A protein surface crowded with aspartate and glutamate is well solvated, and a binder has to make up for the water it displaces. This site on an SMI1/KNR4 family protein from Paenibacillus poses that problem, with acidic loops lying beside helices that mix carboxylates with aromatic rings. Every structure and binding effect described here is a computational prediction, not a measurement.

Target sequence: MLKEYEVPETLQRLFQIDEQLKTKYGESFEFLGASLCFEEEGYDCTPDEAIVFLWTGADGDHFAFLTDGVTVDSLEDAPILFIQPMDFDDPYKPVARNLKEFLALYVQLKELYLFEWLPSYKTEEEFVQHYKDNFEDGILENEEEQKSVISAIEQHIQLPEIVGVFAYIQELKELFQQRLQDLQEKYVLD

Starting minibinder, 66 residues: MFTFRAFSEDGDGSLDSALAFLRRQYEEQLAELDDPRERRRLERHYKRVRRLVPLYLARRQAKAAR

The predicted pose of the binder on its target:
Amino acid sequence: MLKEYEVPETLQRLFQIDEQLKTKYGESFEFLGASLCFEEEGYDCTPDEAIVFLWTGADGDHFAFLTDGVTVDSLEDAPILFIQPMDFDDPYKPVARNLKEFLALYVQLKELYLFEWLPSYKTEEEFVQHYKDNFEDGILENEEEQKSVISAIEQHIQLPEIVGVFAYIQELKELFQQRLQDLQEKYVLD
Amino acid sequence: MFTFRAFSEDGDGSLDSALAFLRRQYEEQLAELDDPRERRRLERHYKRVRRLVPLYLARRQAKAAR
Repeated sequence: MLKEYEVPETLQRLFQIDEQLKTKYGESFEFLGASLCFEEEGYDCTPDEAIVFLWTGADGDHFAFLTDGVTVDSLEDAPILFIQPMDFDDPYKPVARNLKEFLALYVQLKELYLFEWLPSYKTEEEFVQHYKDNFEDGILENEEEQKSVISAIEQHIQLPEIVGVFAYIQELKELFQQRLQDLQEKYVLD
Repeated sequence: MFTFRAFSEDGDGSLDSALAFLRRQYEEQLAELDDPRERRRLERHYKRVRRLVPLYLARRQAKAAR
């Protein structure tokens, strides 16, 4: 461990939102099926330089801050990685340049599990069609619960504007391509 | 918490088998819960994960075809 990090302000606000939702509705942030945390431990594939902040509740999938222990001064600026231990060939998916942009993407997309797919779309048309075919119905089914979470996030956290999700992810893939290859070589055997 | 991707390693790979495996996990976990709020939360999460099973199988089929 090269550097100890404090819980970033944005994540502190998410913990506060989680507590407020639990008090008001009797249910926590788990309306999304996810559990907030701040943990250095994960699966064998979880990089040592990763700090886990969200567990999805399926197959051990988790979101983490990606640090290099030296050049990242604050987790507010750390890239966000989605880690899928059961996707043995491809456990690492780039998600966002930082936590606030991750939340901005989530507010637009309304589904955490979409993040495993975003890097795989070859065209914006493929993204739009796949989203419509496979995710919209589930989102509508949970609309009331998701509206509460999203409203609380937007009320308490000033989010950046993401002008185009597909374009954002294409840039992100290029930016982190070499780093993710390095992680795969270091932590993913065979 | 649900696991569904590991099931298809040894099963027949059918959608029905994967869904049955997920349903058994849901029923087992539900049997441990008394609180109606916790039961509703588990049901919502089960339904979300259930929607992912066909997507996972389609991805595996596409990878196998390459």

The binder meets the target through its N-terminal loop and helix 2. Each mutant carries replacements made in the incumbent, the best binder so far, and is compared with it.

## Mutant 1: F4S/A6M/R51L

If F4S/A6M/R51L is tested, it is expected to come out far behind the incumbent. On helix 2, L51 gives up arginine's salt bridge to target E141. In the binder's loop, S4 keeps the backbone hydrogen bond to target D59 and M6 finds no lasting contact, while neighboring R5 loses its hydrogen bond and salt bridge to D59. Either region could account for the drop.

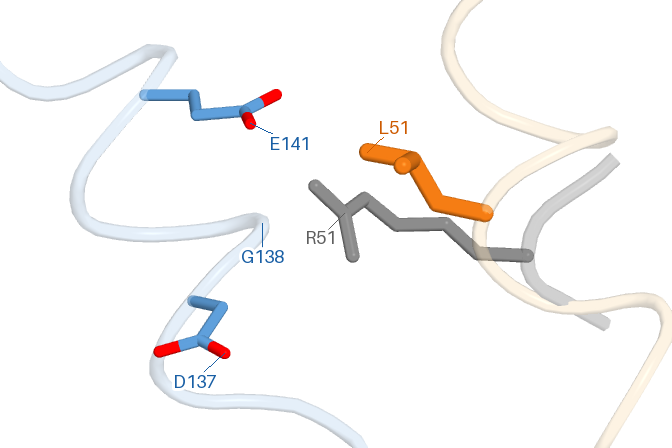
R51L beside target D137, G138 and E141, with the old side chain gray, the new one orange and target residues blue. Each close-up shows one of several predicted models, with close polar atoms joined by dashes; the text counts only contacts that most of the models share.

## Mutant 2: R44P/R48Y

If R44P/R48Y is engineered into this binder, the target is predicted to find it a far looser partner. The original arginines pair with target E27, E145 and E111. The mutant cannot be placed reliably, so its contacts are unknown. Lost charge and a proline distorting helix 2 are both plausible causes.

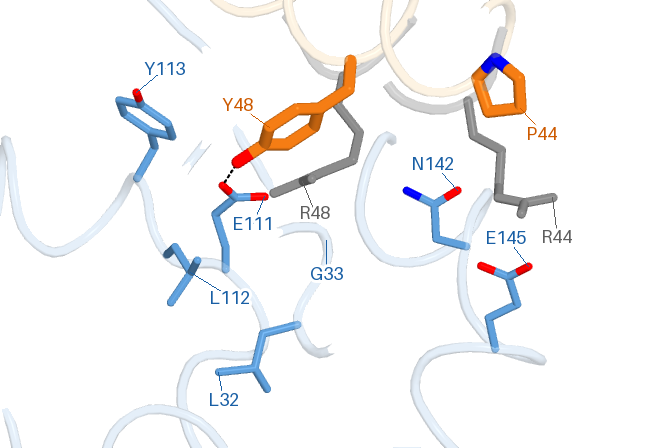
R44P/R48Y with target residues including L32, E111, Y113 and E145.

## Mutant 3: R44Y/R59Y

With R44Y/R59Y in place, the modelled binder binds worse. Both rings find packing, Y44 against target F31 and E145, and Y59 against target W117. The arginines' salt bridges to target E27, E145, D87 and E116 disappear, however, which suggests that packing does not repay the lost charge.

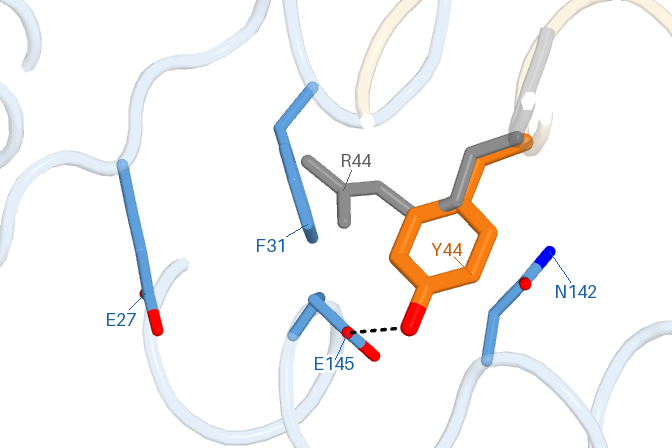
R44Y among target E27, F31, N142 and E145.

## Mutant 4: A6T/K63R

With A6T/K63R, the binder is predicted to bind more avidly. In the loop, T6 rests against target M86, which alanine only grazes, and on helix 2, R63 preserves lysine's salt bridge to target D87. The added packing may help, though neither replacement is tested alone. This mutant becomes the incumbent.

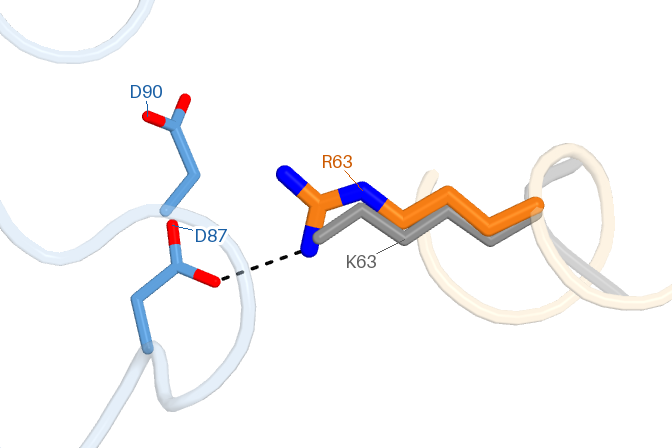
K63R near target D87 and D90.

## Mutant 5: L52Y/R63L

The L52Y/R63L variant is expected to bind less strongly. Y52 keeps leucine's contact with target Y113, reaches F135 and hydrogen-bonds to E111. L63 makes no stable contact, and target D87 loses its salt bridges to binder positions 59 and 63, a loss that may outweigh the tyrosine's gains.

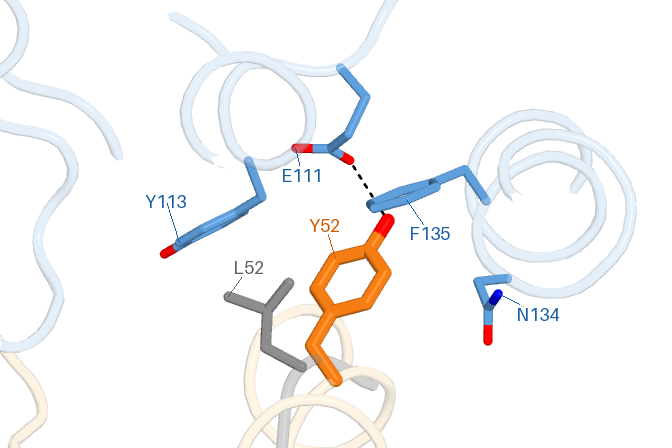
L52Y with target E111, Y113, N134 and F135.

## Mutant 6: R37L/L55Q/R63Y

The predicted effect of R37L/L55Q/R63Y on binding is unfavorable. L37 still lies against target G26. Q55 exchanges leucine's packing on target W117 for a hydrogen bond, and Y63 trades the salt bridge to target D87 for a hydrogen bond to D89. These new bonds may be worth less than the nonpolar contact and ion pair they replace.

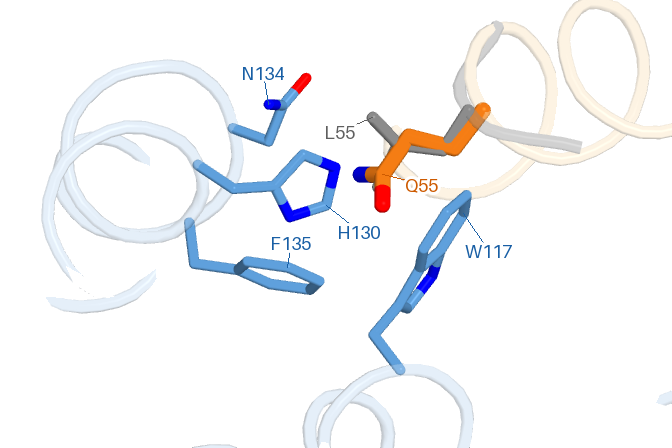
L55Q against target W117, H130, N134 and F135.

## Mutant 7: R5N/L52W

If tested, R5N/L52W is predicted to trail the incumbent by a wide margin. Binder R5 pairs with the target's acidic cluster of D59, D61 and E116, whereas N5 holds on to nothing. W52 adds contacts with target T56 and E111, and the binder shifts. Leaving the cluster without this cation is a likely cost, though tryptophan's bulk may contribute.

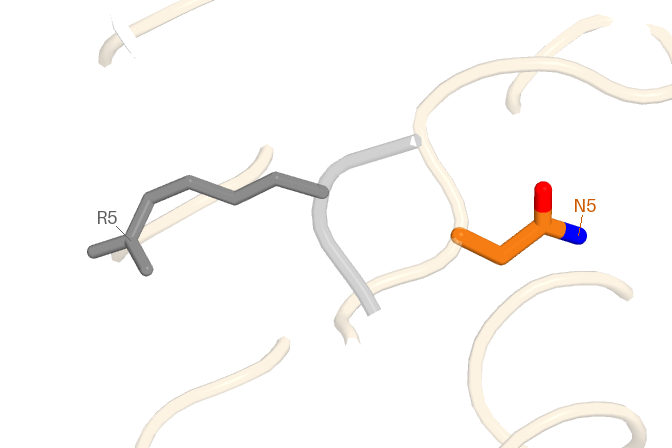
R5N, with the old binder laid onto the new pose and no target residue close enough to draw.

## Mutant 8: R5A/R59P

Engineering in R5A/R59P is expected to give the target a much looser partner. A5 loses contact with the acidic cluster, and P59 still touches target W117 but cannot pair with D87 or E116. The binder again moves, and proline may also disturb helix 2.

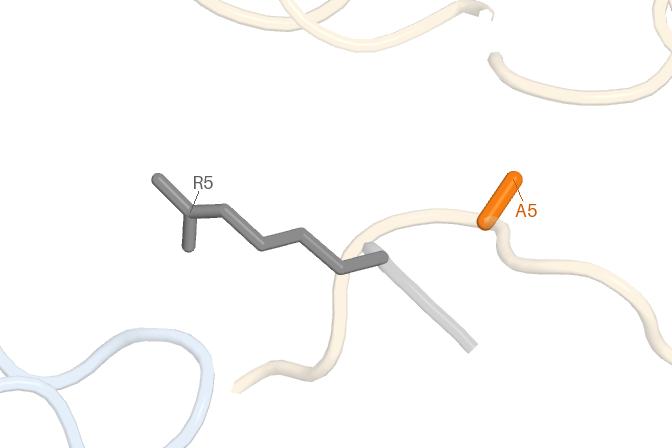
R5A, with the old binder overlaid on the new pose and no target residue within drawing range.

## Mutant 9: K47E/L55I

With K47E/L55I in place, computed binding is worse. Binder K47 only brushes target E141, and E47 has no persistent partner. I55 touches target W117, N134 and F135 just as leucine does, so these contacts explain little. Repulsion from the acidic surface and isoleucine's lower helix propensity are possible causes.

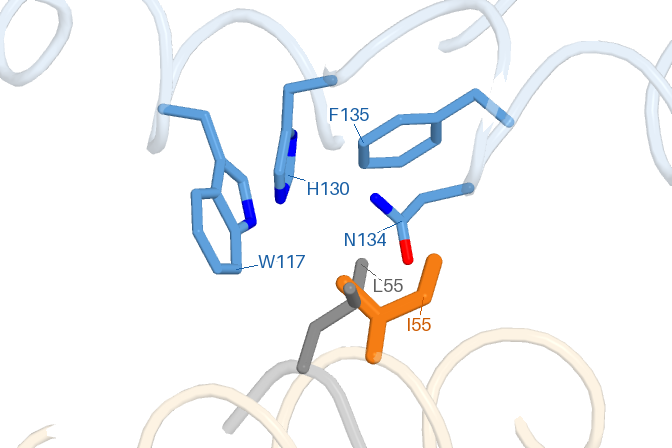
L55I beside target W117, H130, N134 and F135.

## Mutant 10: F21Y/L52H/Y56R

With F21Y/L52H/Y56R, the binder is expected to hold the target more avidly. Where Y56 has no regular contact, R56 forms salt bridges with target D59, D61 and E116. H52 touches target Y113 and F135, while position 21 on helix 1 stays outside the interface. The binder repositions, and its F2 and F4 lose backbone hydrogen bonds. R56 is the likeliest source of the gain, but it is not isolated. All three replacements carry forward.

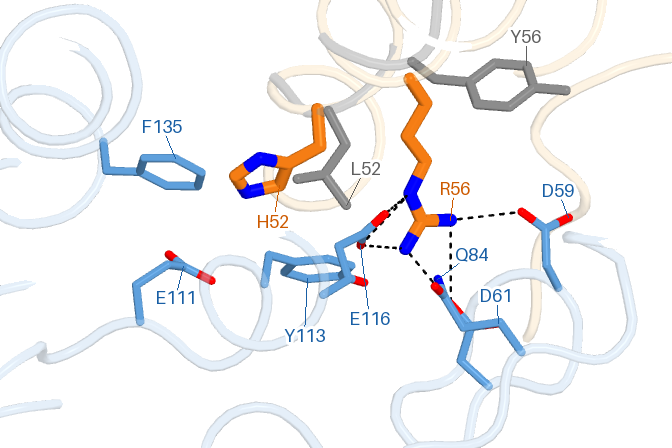
L52H/Y56R with target residues including D59, D61, Y113, E116 and F135.

## Mutant 11: T3H/R56N/R59I

The T3H/R56N/R59I variant is predicted to bind far less strongly. N56 loses the salt bridges to the acidic cluster, I59 packs against target E116 and W117 without arginine's ion pair, and H3 only skims target G57. Removing two neighboring cations probably leaves these carboxylates poorly compensated.

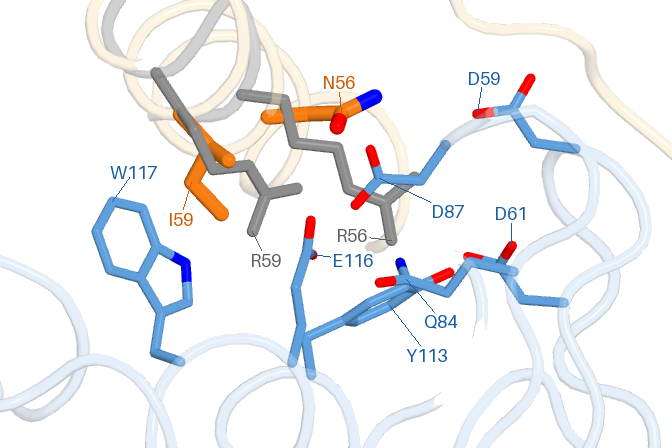
R56N/R59I with target residues including D59, D61, E116 and W117.

## Mutant 12: R37K/R56F

For R37K/R56F, the computed effect on binding is unfavorable. K37 gains packing on target E27, and F56 leans on target Y113 instead of pairing with the acidic cluster. Binder R59 picks up a salt bridge to target D59, which may cushion the loss.

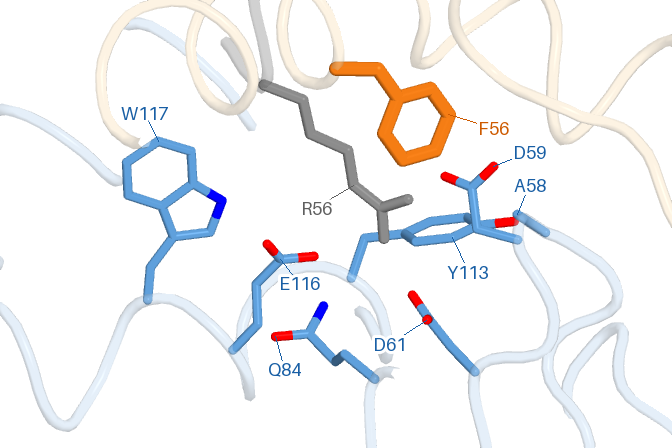
R56F among target residues including D59, D61, Y113 and E116.

## Mutant 13: L55E/R56L

If L55E/R56L is tested, it is expected to fall behind the incumbent. E55 hydrogen-bonds to target H130 but loses leucine's contact with F135, and L56 scarcely reaches target E116 and W117. Adding an acid while removing a base plausibly works against so negative a surface.

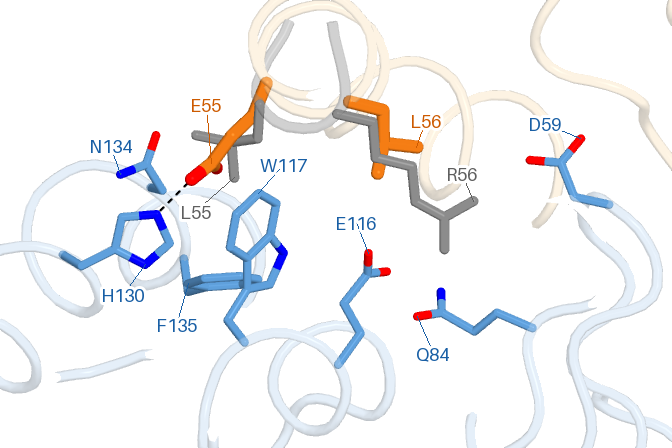
L55E/R56L with target residues including D59, E116, W117 and H130.

## Mutant 14: T6Y/R37V/R51S

If T6Y/R37V/R51S is engineered in, the target is predicted to find the binder about as tight a partner. Y6 keeps the backbone hydrogen bond to target D59, losing threonine's side-chain bond but gaining packing on target A58. Binder position 37 stays marginal. S51 drops the salt bridge to target E141, so that pair appears dispensable here, unless another replacement compensates. The incumbent stays.

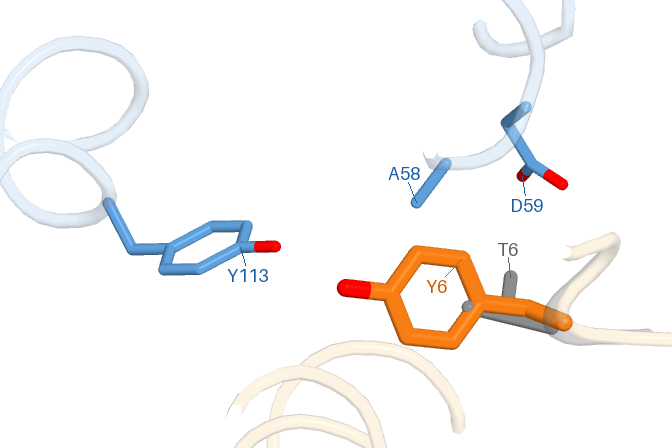
T6Y beside target A58, D59 and Y113.

## Mutant 15: E9P/H52L

With E9P/H52L in place, the modelled binder binds better. The restored L52 keeps contact with target Y113 but not F135, and binder position 9 has no lasting contact before or after. Elsewhere, binder R44, K47 and R59 gain salt bridges to target E27, E141 and D87, respectively. Proline removes a negative charge and may stiffen the loop, while leucine may steady helix 2. Both replacements are kept.

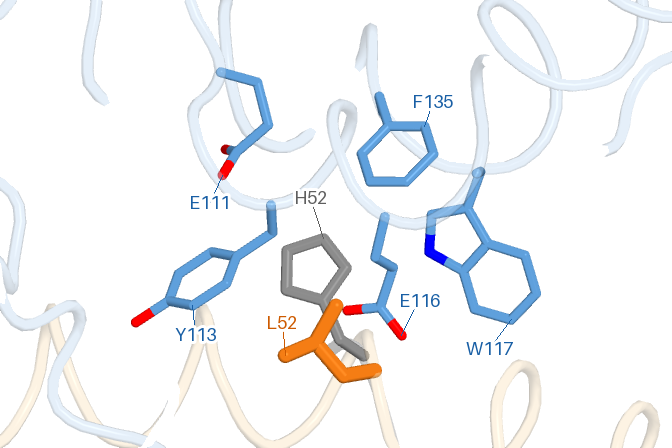
H52L with target E111, Y113, E116, W117 and F135.

## Mutant 16: F4H/R51H/R56H

With F4H/R51H/R56H, the binder is predicted to bind less avidly. H4 preserves the backbone hydrogen bonds to target G57 and D59. H51 swaps the salt bridge to target E141 for a hydrogen bond to the N134 backbone, and H56 hydrogen-bonds to target E116 in place of bridging the whole cluster. Histidine, shorter and mostly neutral, seems a poor substitute for arginine there.

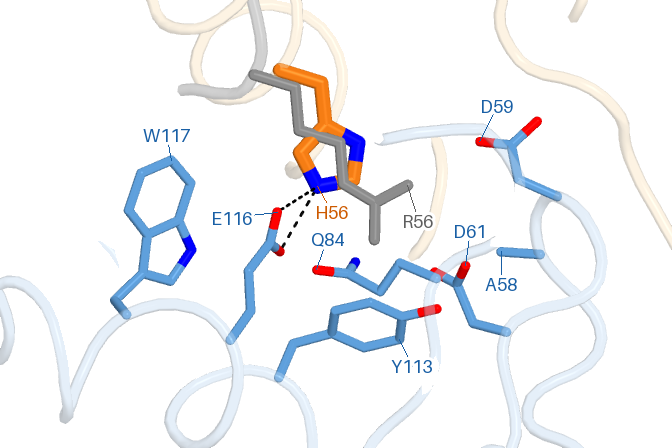
R56H among target residues including D59, D61, E116 and W117.

## What the target wants

The best design overall carries A6T/E9P/F21Y/Y56R/K63R and is predicted to bind far better than the start, with a confidently modelled interface.

Final sequence: MFTFRTFSPDGDGSLDSALAYLRRQYEEQLAELDDPRERRRLERHYKRVRRLVPLRLARRQARAAR

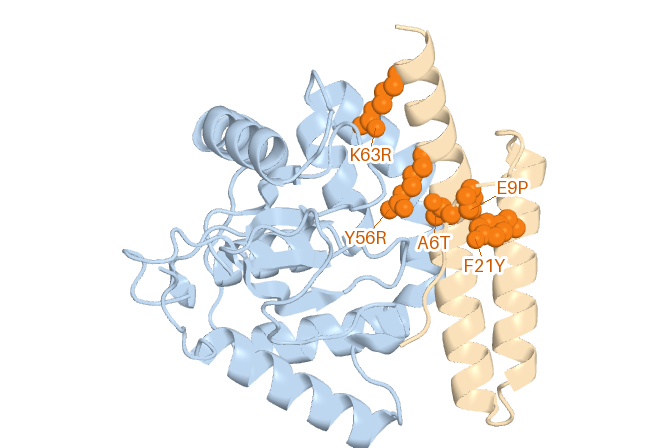
The whole final complex, with the target pale blue, the binder pale orange and side chains that differ from the start as orange spheres.

The predictions favor a helix that presents long, positive side chains to the target's carboxylates, although each position's role is inferred from combined replacements. Binder R56 engages target D59, D61 and E116, and binder R59 and R63 extend the network to target D87. Binder R40, R41, R44 and K47 pair with glutamates farther along the site, while R51 looks more expendable.

Against the aromatic residues, the predictions favor leucine, with binder L52 on target Y113 and binder L55 on target W117 and F135. The binder's loop grips target G57 and D59 through the F4 backbone, aided by T6's hydrogen bonds to D59.

They disfavor proline in helix 2, added acids facing the site, and aromatic rings in place of the arginines at binder positions 56, 59 and 63. Above all, every mutant that removes the arginine spanning the acidic cluster, R5 in the earlier pose or R56 in the later one, is predicted to bind worse.